Designing a nanobody against a PadR family regulator

The target is a PadR family transcriptional regulator from Actinomycetes.

Target sequence: MDFKLTPAVVRILQAFLTAPQTPRYGMQLMEAAKVSSGSLYPALTRLERAGWIVGADEDIDPRTEGRPARRYYTMTGEGARTARLELAELSEQMRPPAPTPDWAAGTNPQGA

Starting nanobody, numbered sequentially rather than by an antibody scheme: EVQLVESGGGLVQAGGSLRLSCVASGITVGTSTLAWYRQPPGNERDWVATISPDVKLRADSVKGRFTVSRDNAKNTLYLQMNSLEPEDTATYYCWDEANDIWGQGTLVTVSS

All structures and binding effects described here are predicted by computation, not measured in a laboratory.

What does K56R do in the binder's CDR2 loop? Predicted binding is essentially unchanged, so the starting design remains the current lead. The substitution keeps a positive charge, and neither version can be placed reliably on the target.

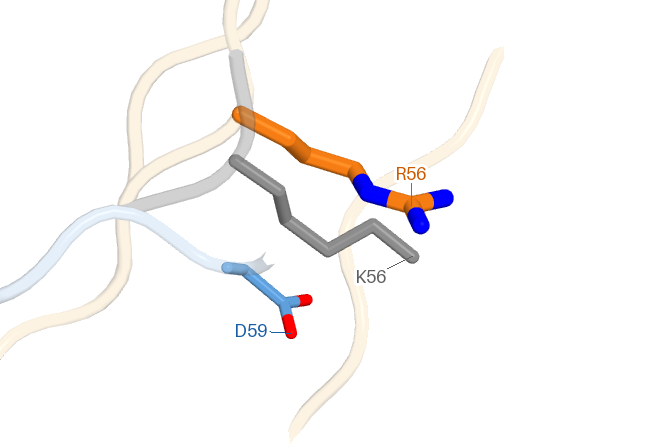
Binder substitution K56R and target D59, with the old side chain in gray, the new one in orange and the target in blue. The close-ups each come from a single predicted structure, whose polar contacts are dashed; a bond that most other predictions lack is treated as absent in the text.

How does D54N+L57F+R58N, all in CDR2, fare? It is expected to reduce affinity. Two charged side chains become neutral amides and a leucine becomes aromatic, but without a dependable pose there are no contacts to explain the result.

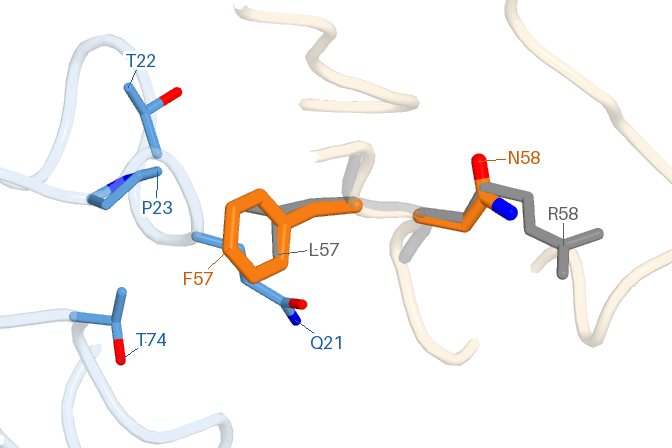
Overlay of binder L57F+R58N, with target Q21, T22, P23 and T74.

What about L57F alone? Predicted binding is reduced. The larger ring is unfavorable even without the other two substitutions, although where the binder sits remains uncertain.

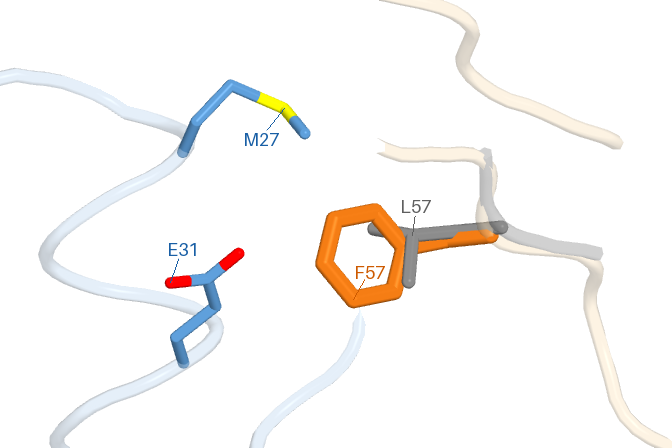
Overlay of binder L57F, with target M27 and E31.

What happens next door with R58G? This is also expected to reduce affinity. Glycine removes a charge and may loosen CDR2, but no trustworthy pose is available to support either explanation.

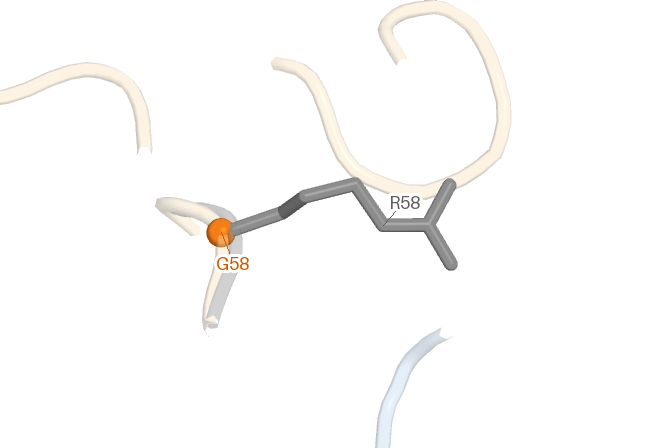
Overlay of binder position 58 before and after R58G.

What if all three CDRs change, with V29I+D54S+E97D? Predicted binding is reduced. The binder still has no settled placement, and the effects of the three substitutions cannot be separated.

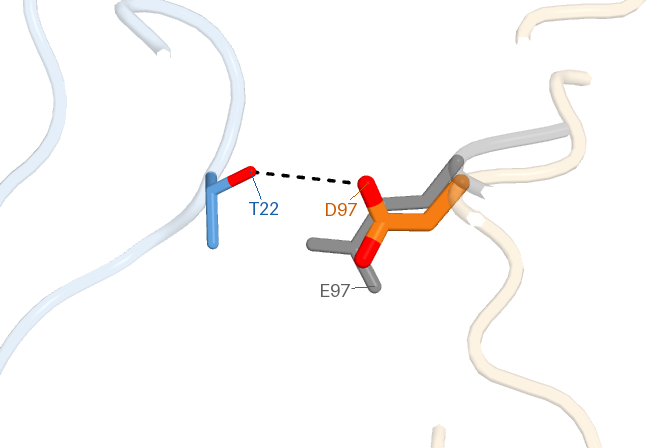
Binder E97D, with target T22.

How does a small side chain do at position 57, with L57A? Affinity is expected to fall. Leucine now outperforms both a larger and a smaller replacement, which hints that its size suits the position, though no reliable contacts show why.

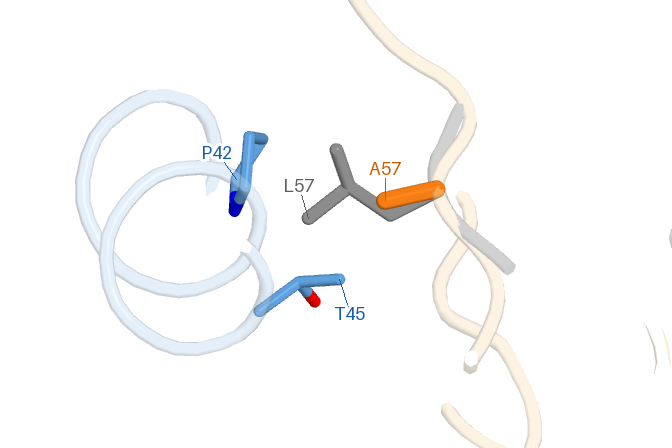
Overlay of binder L57A, with target P42 and T45.

What comes of V55T+K56R+D100N? The modelled interface improves greatly, and this design becomes the current lead. A well-defined pose appears, with CDR2 lying along an acidic target loop. Binder T55 rests against target E58 and hydrogen bonds to it. Binder R56 packs against target D59, forming both a salt bridge and a hydrogen bond between their backbones. N100, in the binder's CDR3, makes no lasting contact. Since K56R alone changed little, the gain appears to need at least one of its companions.

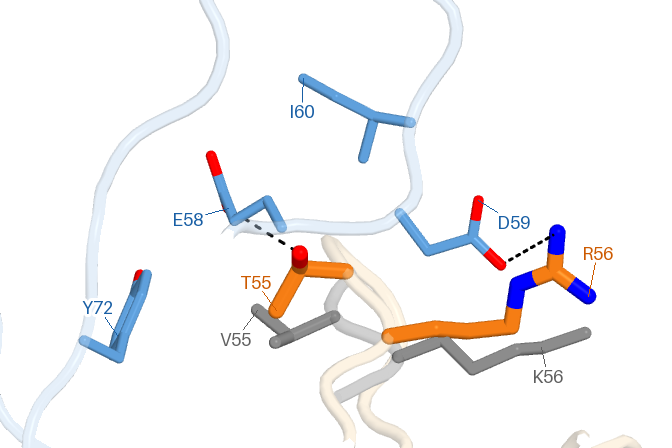
Binder V55T+K56R, with target E58, D59, I60 and Y72.

Building on that lead, what does L57K+R58K+E97F do? Predicted binding is sharply reduced, and the pose becomes uncertain. In the current lead, binder L57 nestles against target P23, E58 and Y72, binder R58 only grazes target A56 and D59, and E97 in CDR3 hydrogen bonds to target T22. Putting a charge against the proline and tyrosine rings may be costly, and a phenylalanine side chain cannot make that hydrogen bond.

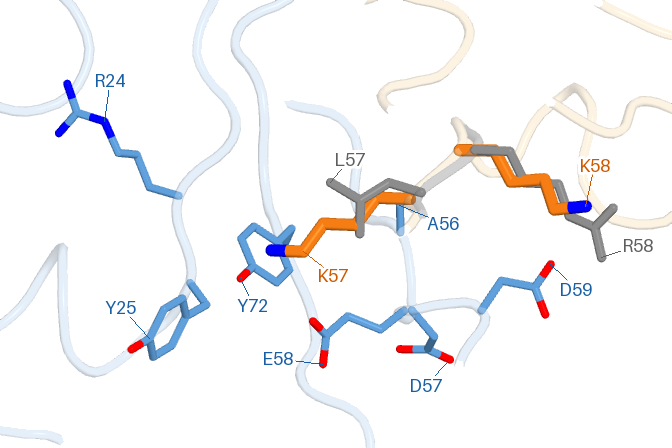
Overlay of binder L57K+R58K, with target residues including A56, E58, D59 and Y72.

How does CDR2 respond to T50S+T55A+R56K? The modelled interface deteriorates severely, leaving no reliable pose. Binder T50 only brushes target P23, so the other two substitutions are likelier causes. Alanine offers target E58 little surface, and lysine may engage target D59 less well than arginine's broad guanidinium group.

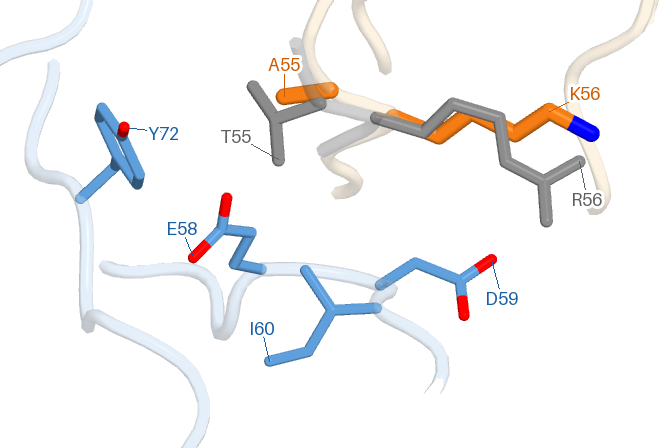
Binder T55A+R56K, with target E58, D59, I60 and Y72.

What is the effect of shortening a CDR3 side chain with E97D? It is expected to reduce affinity. Aspartate keeps the hydrogen bond and packing with target T22, but packing is lost elsewhere: binder E44 with target G77, binder W47 with target T74, and binder R56 with target D59. Perhaps the binder shifts to let the shorter side chain reach.

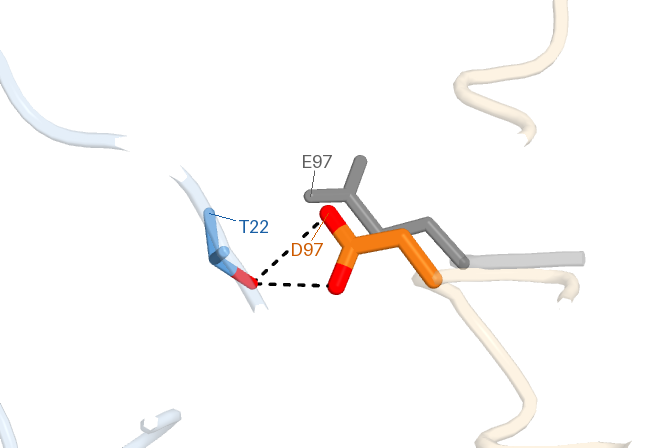
Binder E97D beside target T22.

And E97T at the same position? Predicted binding is again reduced. Threonine leaves target T22 and lies against target Q21. Binder R58 gains packing with target D59, and binder E44 no longer sits near the like charge of target E78, but framework residues E44 and W47 again lose their packing with target G77 and T74. Both short replacements disturb the same distant contacts, suggesting that reach matters at position 97.

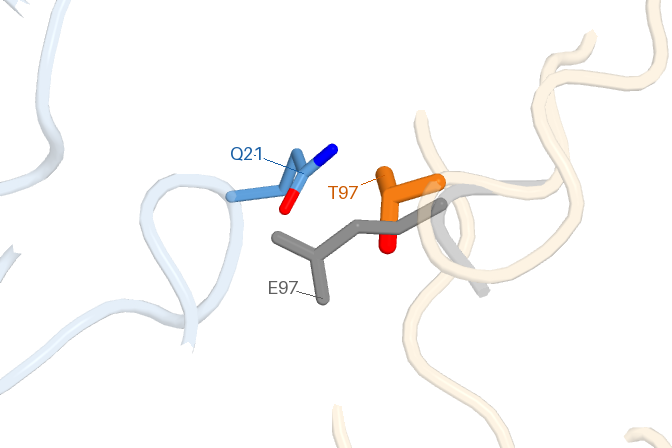
Overlay of binder E97T, with target Q21.

Where does T50D+T55N+A59Y take CDR2? Affinity is expected to drop steeply, and the binder can no longer be placed with confidence. Aspartate brings a charge near the nonpolar target P23, asparagine reshapes the partner of target E58, and tyrosine adds bulk where binder A59 has no persistent contact. Any of these could contribute.

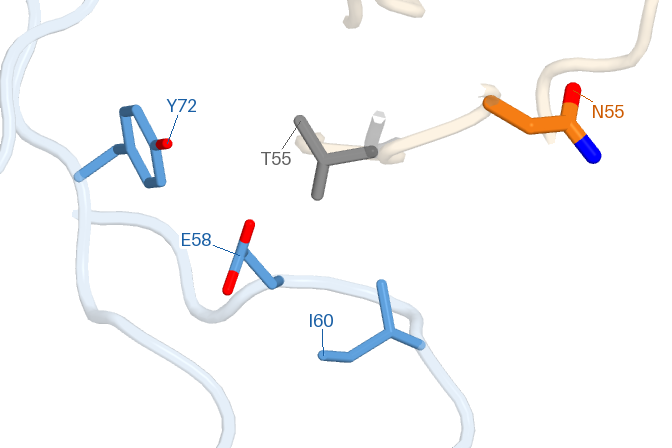
Overlay of binder T55N, with target E58, I60 and Y72.

What about T55R+L57D+W95F? The modelled interface deteriorates greatly and loses its defined pose. Arginine might seem a match for target E58, but aspartate at binder position 57 puts a negative charge near that same residue and removes leucine's nonpolar surface. In CDR3, W95F also shrinks the ring that lies against target Q21. The individual costs are unknown.

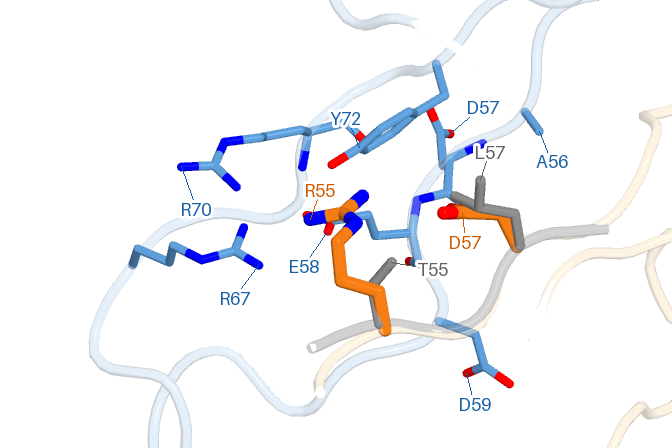
Overlay of binder T55R+L57D, with target residues including D57, E58, D59 and Y72.

How does R56K+E97Y+A98N compare with the current lead? Predicted binding is reduced. Binder K56 keeps the backbone hydrogen bond to target D59 but loses the salt bridge and packing, so a positive charge alone does not seem to replace arginine. Binder Y97 touches target T22 without glutamate's hydrogen bond, and binder position 98 makes no stable contact before or after. Either set of lost contacts could account for the decline.

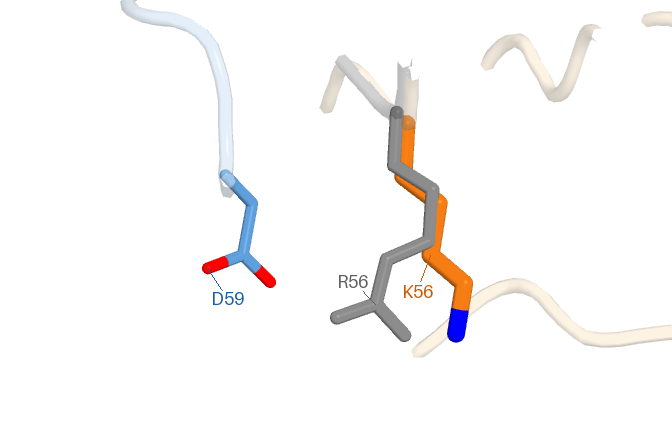
Binder R56K, with target D59.

What follows from D54L+R56H+L57I? A large reduction in affinity is expected, with no dependable pose. Binder D54 only skims target I60, E65 and R67, whereas the other two positions are closely engaged. Histidine, shorter and mostly neutral, is unlikely to keep the salt bridge to target D59, and isoleucine's branching may fit less well against target P23 and Y72.

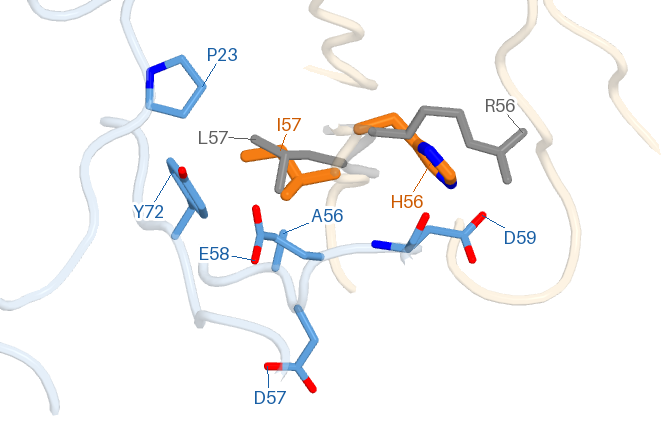
Overlay of binder R56H+L57I, with target residues including P23, E58, D59 and Y72.

What if three charged residues become neutral, with R56Y+R58W+E97M? Predicted binding is greatly reduced, and the placement is unresolved. The design removes two positive charges near target D59, along with the carboxylate that hydrogen bonds to target T22. Aromatic bulk is plausibly a poor exchange for charge beside this acidic loop.

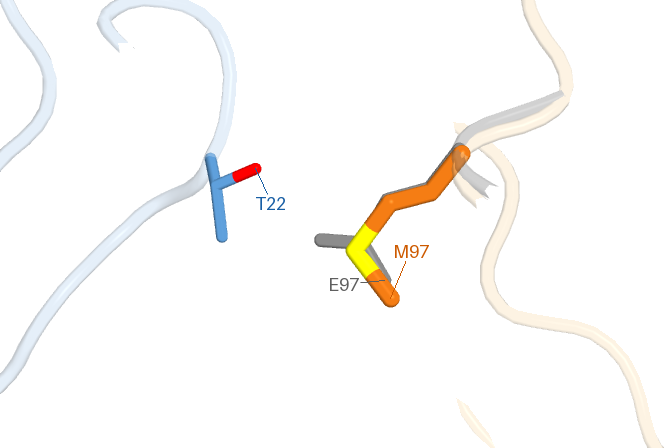
Overlay of binder E97M, with target T22.

What does A59V do at the end of CDR2? It is expected to enhance affinity greatly, and the design becomes the current lead. Where alanine has no lasting contact, valine reaches V54 on a target strand. Binder R56 loses its packing against target D59, but the new hydrophobic contact seems to outweigh that. As the only substitution, A59V can be credited with the gain.

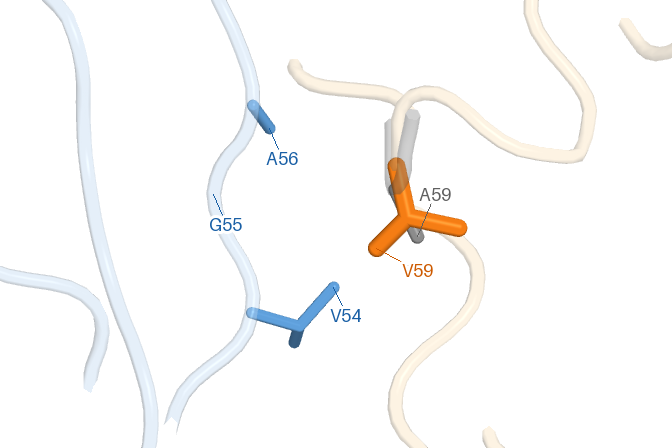
Binder A59V, with target V54, G55 and A56.

With that valine in place, how does L57V+R58I+W95F fare? The modelled interface deteriorates. Binder V57 still meets target E58 and Y72 but no longer reaches P23. Binder R58 forms a salt bridge with target D59 in the current lead, whereas isoleucine merely brushes target A56 and D57. Binder F95 retains the packing on target Q21. Binder T55 and V59 also lose their packing against target E58 and V54, suggesting that CDR2 as a whole sits less snugly.

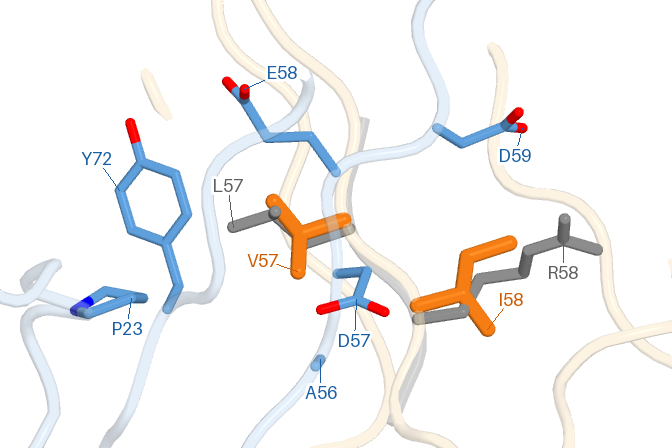
Binder L57V+R58I, with target P23, A56, D57, E58, D59 and Y72.

What results from T28D+T55L+E97Y? Predicted binding is improved, making this the current lead. Binder L55 gives up the hydrogen bond to target E58 but packs against both E58 and Y72, so that bond is evidently dispensable here. Binder Y97 leaves target T22, lies against target P23 and hydrogen bonds to the backbone of target Q21. Aromatic rings often pair well with proline. D28, in the binder's CDR1, has no consistent contact.

Elsewhere, binder Y37 moves its hydrogen bond from the backbone of target Q21 to the side chain, binder E44 gains one to the backbone of target E78, and binder R56 regains its packing with target D59. No single substitution can take the credit. E97Y also appeared alongside R56K+A98N, with different contacts and reduced predicted binding, so its value may depend on context.

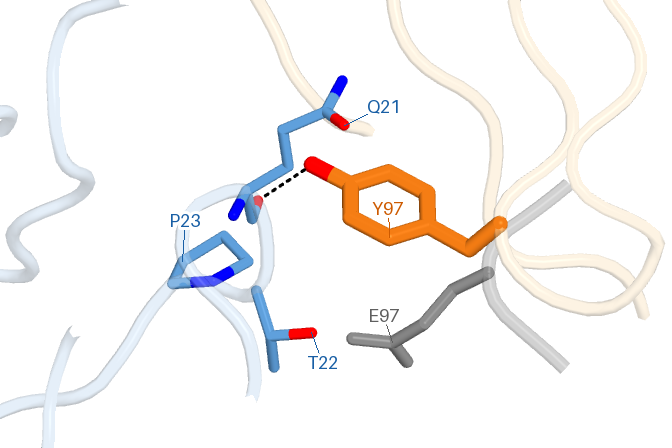
Binder E97Y, with target Q21, T22 and P23.

This last design is the best overall. It differs from the start by T28D+V55L+K56R+A59V+E97Y+D100N, has a confidently modelled interface, and is predicted to bind far better.

Final sequence: EVQLVESGGGLVQAGGSLRLSCVASGIDVGTSTLAWYRQPPGNERDWVATISPDLRLRVDSVKGRFTVSRDNAKNTLYLQMNSLEPEDTATYYCWDYANNIWGQGTLVTVSS

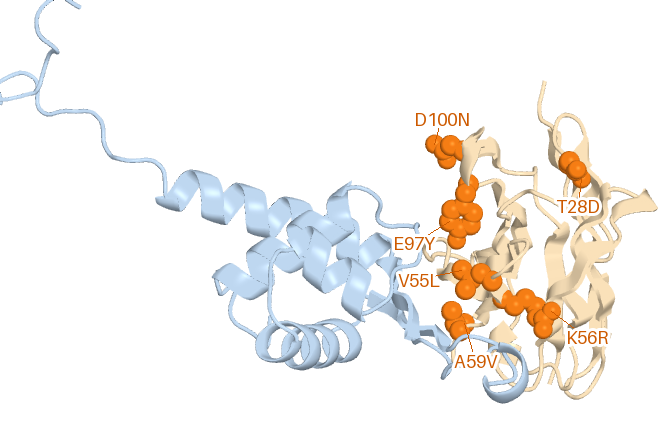
The whole final complex, with the target in pale blue, the binder in pale orange and the side chains that differ from the start as orange spheres.

The predictions favor a CDR2 that combines positive charge with well-sized nonpolar side chains. Arginines at binder positions 56 and 58 form salt bridges with target D59, leucines at 55 and 57 cover target E58 and Y72, and the leucine at 57 also reaches target P23. Valine at binder position 59, against target V54, is the one gain traced to a single substitution.

Around target Q21 and P23, the favored binder presents aromatic rings: Y37, W47, W95 and Y97, with both tyrosines supplying hydrogen bonds and W47 extending to target V54, A56 and T74. Binder framework residues E44, D60 and K63 add salt bridges to target R81, R71 and D57, respectively, although the first two also lie near the like charges of target E78 and E48. These framework positions were never varied, so their importance is inferred from contacts alone.

The predictions argue against shortening binder position 97 to aspartate or threonine, and against replacing binder L57, since every design that did so fared worse. They also favor keeping both CDR2 arginines, even over lysine, though most of that evidence comes from combined substitutions.